Researcher: The target is a stress-response A/B barrel domain-containing protein from leotiomyceta fungi, and the site is a mostly helical patch on its surface. The binder is a nanobody, numbered sequentially along its chain.

Target: MPVYHVVLFKLKPDVTAQQVDNWREMVLAMHGQVPGLLKISFGEPLPITASRAQGFNIGIVAILDKADTIPIYATHSAHQPVMKMRQELCTDSLAYDMEFES

Starting nanobody: QVQLQESGGGLVQAGGSLRLSCAASRSLEGGYVMNWYRQPPGMQRELVATITEGGSTYYADSVKGRFTISRDRARNTVYLQMNSLKPEDTGVYYCNANSYNFITDEPAFYWGQGTQVTVSS

This is the structural model for those sequences.
């Protein structure tokens, strides 16, 4: 059963657009390297609903082929620099993983 | 801490088989991802096979259909059955156990010291 791996982030106040772009490219580059990572997206809240985002201003949505891929994804060598960049740029995160029928 | 010890390496002719073992110093039932890596002579370490606690397996394309990763939960041991060996499979084979603490967002990585596999033509 495939999984939506959803993580929302709050950026630190002094983070530049270039830092976000570098992080985005690093996140997207994981596709094709992590076994079982089917799709990954990086984005910001749409303006129409941004007031309901509770201060989260970056989102990552990954599609994994199954729940067992979560620990593979989390410990993969391609993920480690992504996680370090997240820690440098963000004050908070919220993770929500859910199975879905495809 | 988890300590890992590989065994079962050696010299084998092309077309032959070996079974590598990786014994862990404690139970691996706590959500560990178990991997076999290899380092060919003069090259970087590369991922060969993965097994999760849930039993899912993944293989490098170069070994699919020839290598099988498995585990014995009672013995805290992970195996790599290597069949139809080729000279390009020569290298040091490392066992690796990874975990991730989803509460603290901290990974942990444990490595064995490696076992030599040499495949002669």

Modeller: The structures and binding effects are computed estimates that only experiments could confirm. Every mutation is in the nanobody, and the contact partners named belong to the target.

Researcher: One variant combines G31S in CDR1 with P107I in CDR3. Gly31 grazes Pro71, and Pro107 rests on Met83. Is it a tighter or looser binder?

Modeller: Looser, by prediction, with no reliable docking. Glycine and proline both shape the backbone, so either loop may be disturbed.

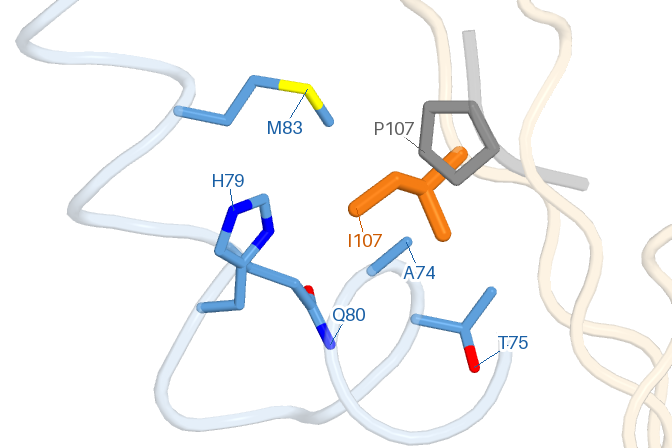
P107I near target Gln80 and Met83, with the old side chain gray, the new one orange and target residues blue. Each close-up shows one of several predicted models, with close polar atoms joined by dashes; some don't hold up in repeat predictions, and the text doesn't count them.

Researcher: Take Y58R with D105G. Tyr58 in CDR2 contacts Pro35 and Ile72 and hydrogen-bonds to Asp65 and Thr69; Asp105 in CDR3 forms a salt bridge with Arg86. Would this bind less well?

Modeller: Yes, less well, in the model, and its placement is uncertain. Losing the ring, the charge pair or both could be responsible.

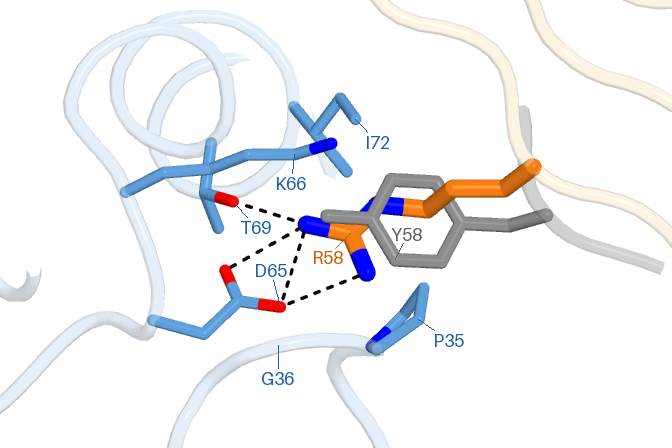
Y58R near target Pro35, Asp65, Thr69 and Ile72.

Researcher: Do T52D, Y58E and D105N hurt or help? Besides those Tyr58 and Asp105 contacts, Thr52 in CDR2 hydrogen-bonds to Asp68 and touches Ile72.

Modeller: They hurt predicted binding badly, leaving no convincing pose. The new carboxylates probably repel the target's Asp65 and Asp68.

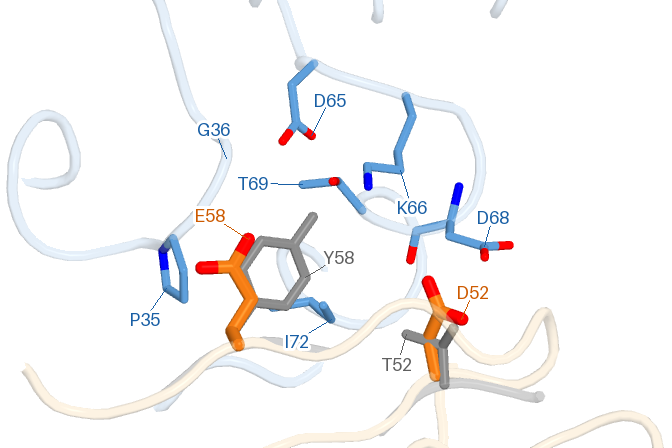
Y58E and T52D, overlaid on the earlier pose, near target Asp65 and Asp68.

Researcher: Is binding lower or higher after G31M, T50S and Y58S? Gly31 skims Pro71, Thr50 in CDR2 brushes Ile72, and Tyr58 spans Pro35 and Ile72.

Modeller: Much lower, as computed, without a dependable complex. The smaller serines may leave the target's nonpolar Pro35 and Ile72 uncovered.

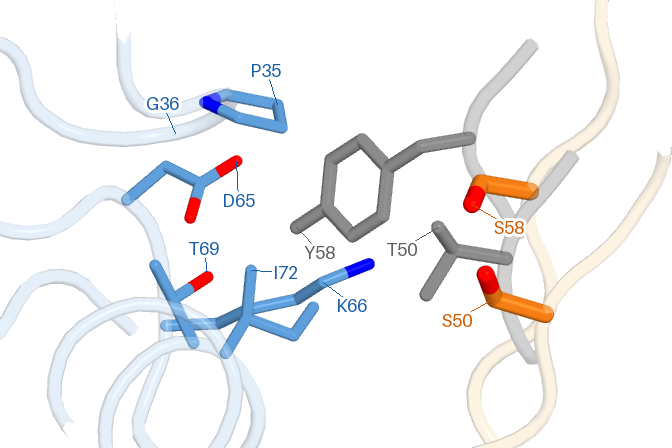
Y58S and T50S near target Pro35 and Ile72.

Researcher: Is T52S with F102L and P107G worth pursuing? Thr52 bonds to Asp68, Phe102 in CDR3 lies against Ile70 and Ala74, and Pro107 meets Met83.

Modeller: No, predicted binding is far worse and the docking unresolved. Serine keeps a hydroxyl, so I suspect the lost aromatic ring or a floppier CDR3.

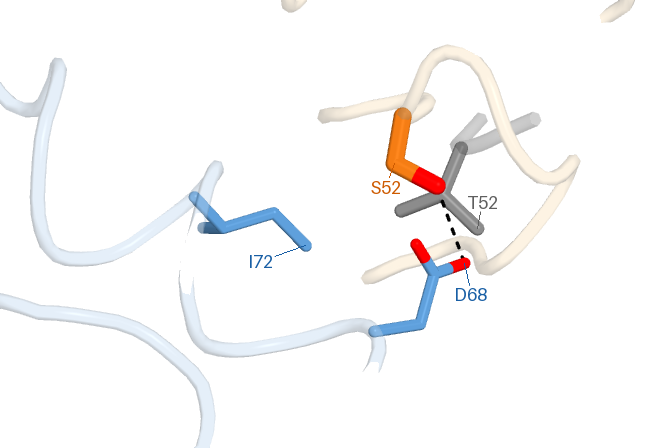
T52S near target Asp68 and Ile72.

Researcher: Does affinity rise or fall with S56N, F102Y and D105N? Ser56 in CDR2 hydrogen-bonds to Asp68, Phe102 covers Ile70 and Ala74, and Asp105 pairs with Arg86.

Modeller: Expected affinity falls sharply, and no clear pose emerges. Asparagine may fit poorly at 56, and at 105 it cannot form a salt bridge.

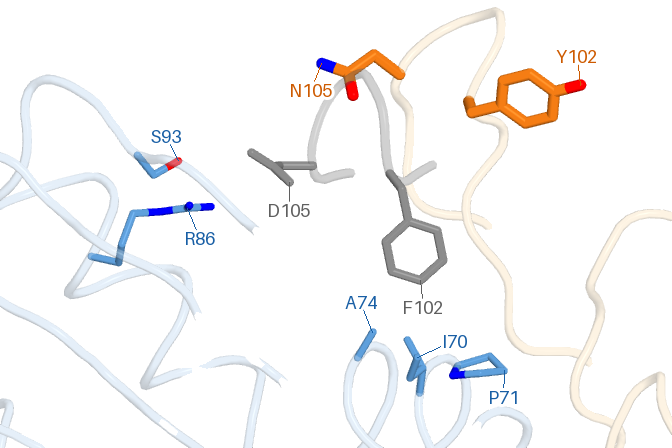
F102Y and D105N, overlaid on the earlier pose, near target Ile70, Ala74 and Arg86.

Researcher: Consider G30Y with P107I. Gly30 in CDR1 has no steady partner, while Pro107 touches Met83. Tighter or looser?

Modeller: Looser in the prediction, with uncertain placement. P107I recurs in a weaker variant, which suggests the proline matters without isolating it.

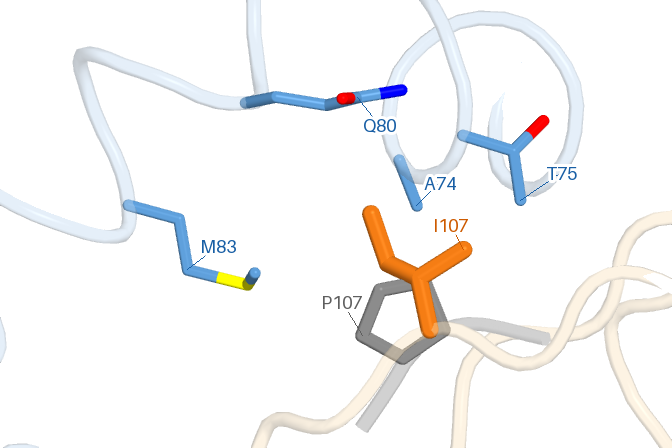
P107I near target Thr75, Gln80 and Met83.

Researcher: Would V33L, G55Q and Y100F bind less well? Val33 in CDR1 contacts Pro71 and Ile72, Gly55 in CDR2 grazes Asp68, and Tyr100 in CDR3 covers Ala74, Thr75 and Met83.

Modeller: Yes, far less well by the model, which cannot place it reliably. Leucine may crowd the helix, or glutamine may strain CDR2.

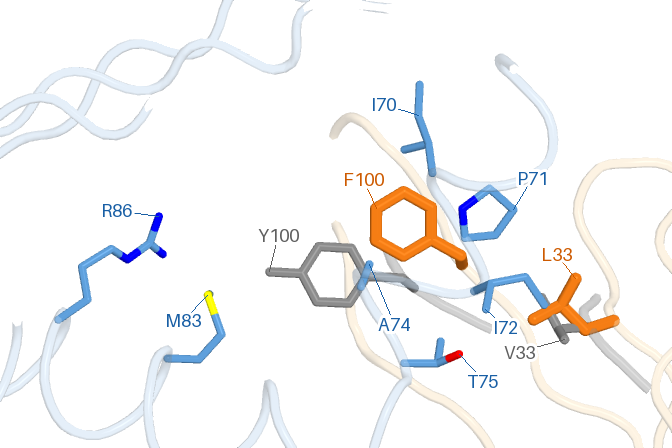
Y100F and V33L near target Pro71, Ile72, Ala74 and Met83.

Researcher: Does S56T with Y100F hurt or help? Ser56 bonds to Asp68, and Tyr100 sits on Ala74, Thr75 and Met83.

Modeller: It helps predicted binding, and this becomes the working design. Thr56 keeps the Asp68 bond, adds a backbone hydrogen bond to it and reaches Lys66. Phe100 keeps the same partners. Threonine's extra methyl may improve the fit, though the mutations share the credit.

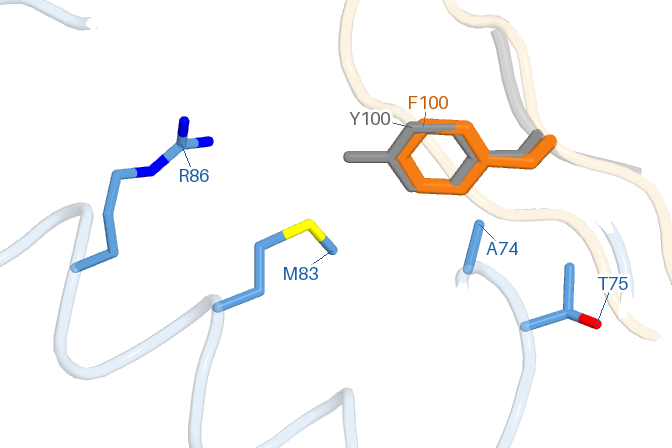
Y100F near target Ala74, Thr75 and Met83.

Researcher: Is binding lower or higher after G54T, T56V and P107F? Gly54 in CDR2 skims Asp68, Thr56 bonds to it, and Pro107 meets Met83.

Modeller: Predicted binding is much lower, with no trustworthy pose. Valine has threonine's shape but lacks a hydroxyl for the target's Asp68, one plausible cause.

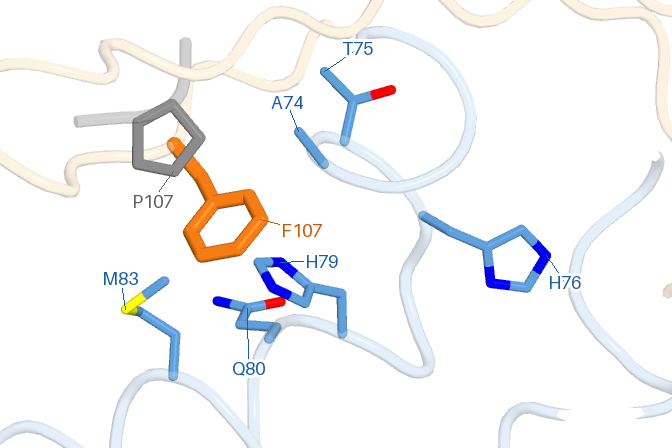
P107F near target His79, Gln80 and Met83.

Researcher: Is V33I with G54R worth pursuing? Val33 rests on Pro71 and Ile72, and Gly54 brushes Asp68.

Modeller: No, it is expected to bind worse. Ile33 keeps both partners and Arg54 lies against Asp68, so the contacts don't explain the decline.

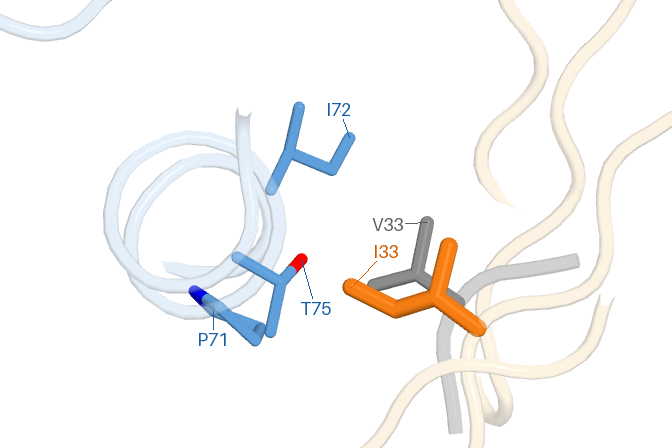
V33I near target Pro71 and Ile72.

Researcher: Do F102L and F109L, both in CDR3, gain or lose affinity? Phe102 contacts Ile70 and Ala74, and Phe109 touches Gln80.

Modeller: They lose a great deal of predicted affinity, and the docking becomes unclear. Leucine is hydrophobic too, so the broad, flat rings may be what matters.

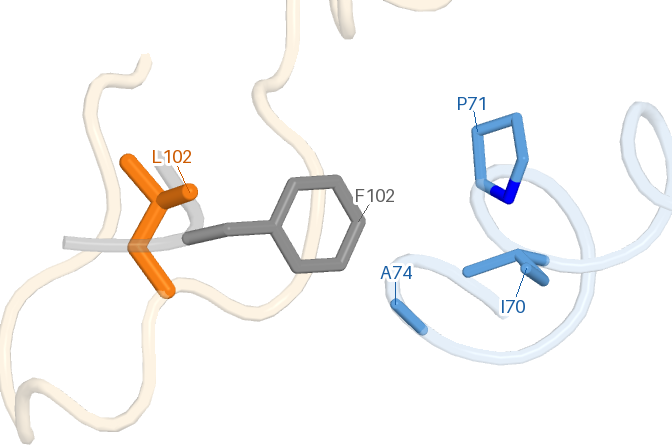
F102L near target Ile70, Pro71 and Ala74.

Researcher: Is T52D with Y58H tighter or looser? Thr52 bonds to Asp68, and Tyr58 to Asp65 and Thr69.

Modeller: Far looser, as modelled, without a credible pose. Asp52 again probably repels the target's Asp68, and histidine lacks tyrosine's reach.

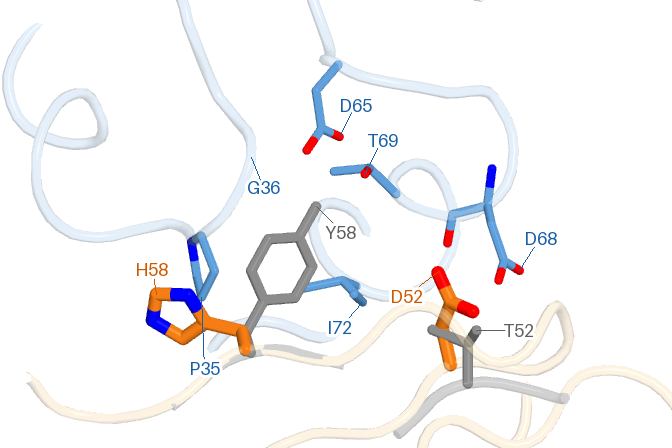
Y58H and T52D, overlaid on the earlier pose, near target Asp65, Asp68 and Ile72.

Researcher: Would F100L, P107G and F109M bind less well? Phe100 covers Ala74, Thr75 and Met83, Pro107 touches Met83, and Phe109 meets Gln80.

Modeller: Yes, much less well in the prediction, with no dependable placement. CDR3 gives up two aromatic rings and a rigid proline, plausibly losing both surface and shape.

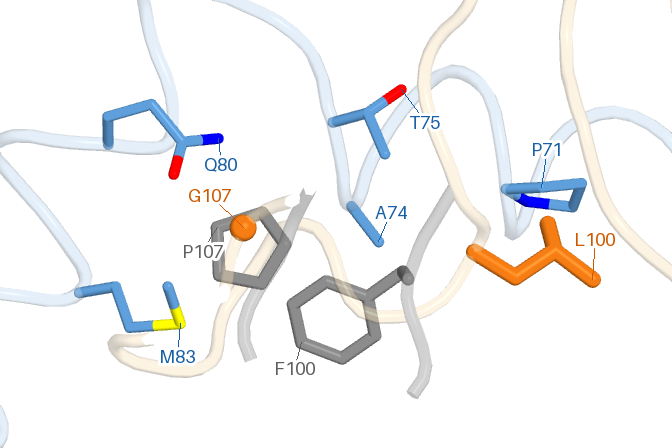
F100L and P107G, overlaid on the earlier pose, near target Ala74, Thr75 and Met83.

Researcher: Do N98A, S99Y and F102Y in CDR3 hurt or help? Asn98 contacts Thr75, Ser99 grazes it, and Phe102 lies on Ile70 and Ala74.

Modeller: They help predicted binding greatly and join the working design. Each keeps its predecessor's partners, so contacts don't explain the gain. The loop may be better organized, but no single mutation can be credited.

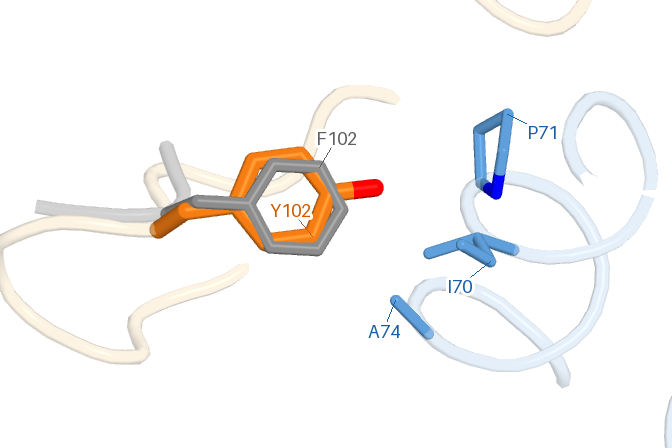
F102Y near target Ile70, Pro71 and Ala74.

Researcher: Is binding lower or higher after F100V and E106D? Phe100 now rests on Ala74, and Glu106 in CDR3 hydrogen-bonds to Gln87.

Modeller: Far lower, by computation. Val100 touches Ala74 and Thr75, but Asp106 hardly reaches Gln87, and the nanobody's Pro107 loses its contact with Gln80. Both replacements seem too short.

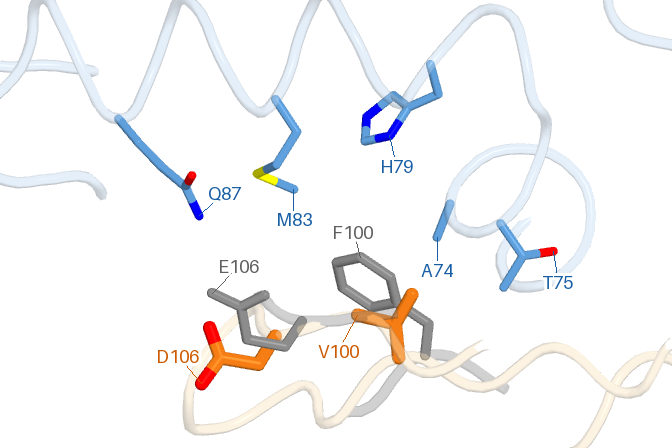
F100V and E106D near target Ala74, Thr75 and Gln87.

Researcher: Is T52S with F109Y worth pursuing? Thr52 bonds to Asp68 and touches Ile72, while Phe109 lies on Thr75 and Gln80.

Modeller: Not for binding; the prediction is about unchanged, so the working design stands. Ser52 keeps the Asp68 bond and the Ile72 contact, and the nanobody's Gly54 gains a backbone bond to Asp68. Tyr109 adds hydrogen bonds to Gln80 and the Thr75 backbone, which may merely replace bonds to water.

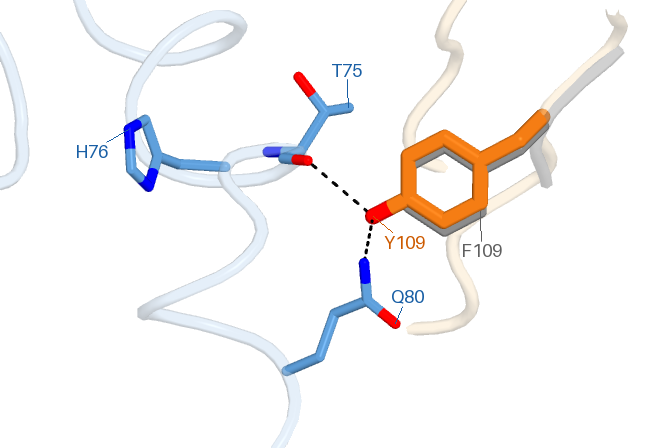
F109Y near target Thr75, His76 and Gln80.

Researcher: Which design is best overall?

Modeller: The one carrying S56T, N98A, S99Y, Y100F and F102Y. It is predicted to bind far better than the start, with moderate confidence in the interface.

Final nanobody: QVQLQESGGGLVQAGGSLRLSCAASRSLEGGYVMNWYRQPPGMQRELVATITEGGTTYYADSVKGRFTISRDRARNTVYLQMNSLKPEDTGVYYCNAAYFNYITDEPAFYWGQGTQVTVSS

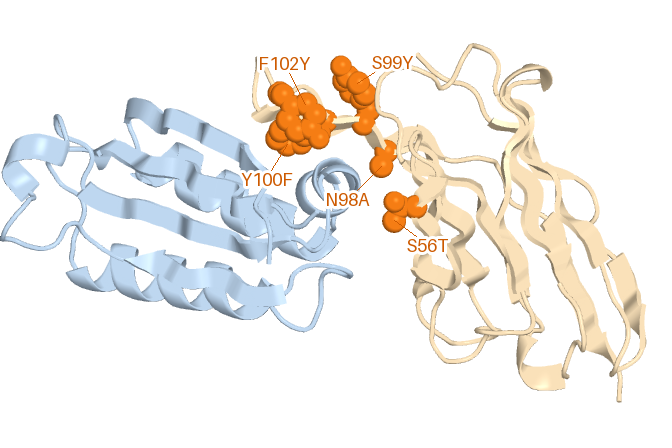
The whole final complex, target pale blue and nanobody pale orange, with side chains that differ from the start as orange spheres.

Researcher: What does this target want from a binder?

Modeller: In CDR2, the predictions favor small hydroxyl side chains at 52 and 56 for the target's Asp68, and tyrosine at 58 against its Pro35. In CDR1, valine at 33 suits Pro71.

In CDR3, they favor aromatic rings at 100, 102 and 109 across the target's Ile70, Ala74, Thr75 and Gln80, with Ala98 and Tyr99 alongside and proline at 107. The nanobody's Asp105 pairs with Arg86, and its Glu106 reaches Gln87.

They disfavor acids facing the target's Asp65 and Asp68, aliphatic replacements for the rings, and substitution of the loop glycines or Pro107. Mutations always come in groups here, so each single-position preference remains an inference.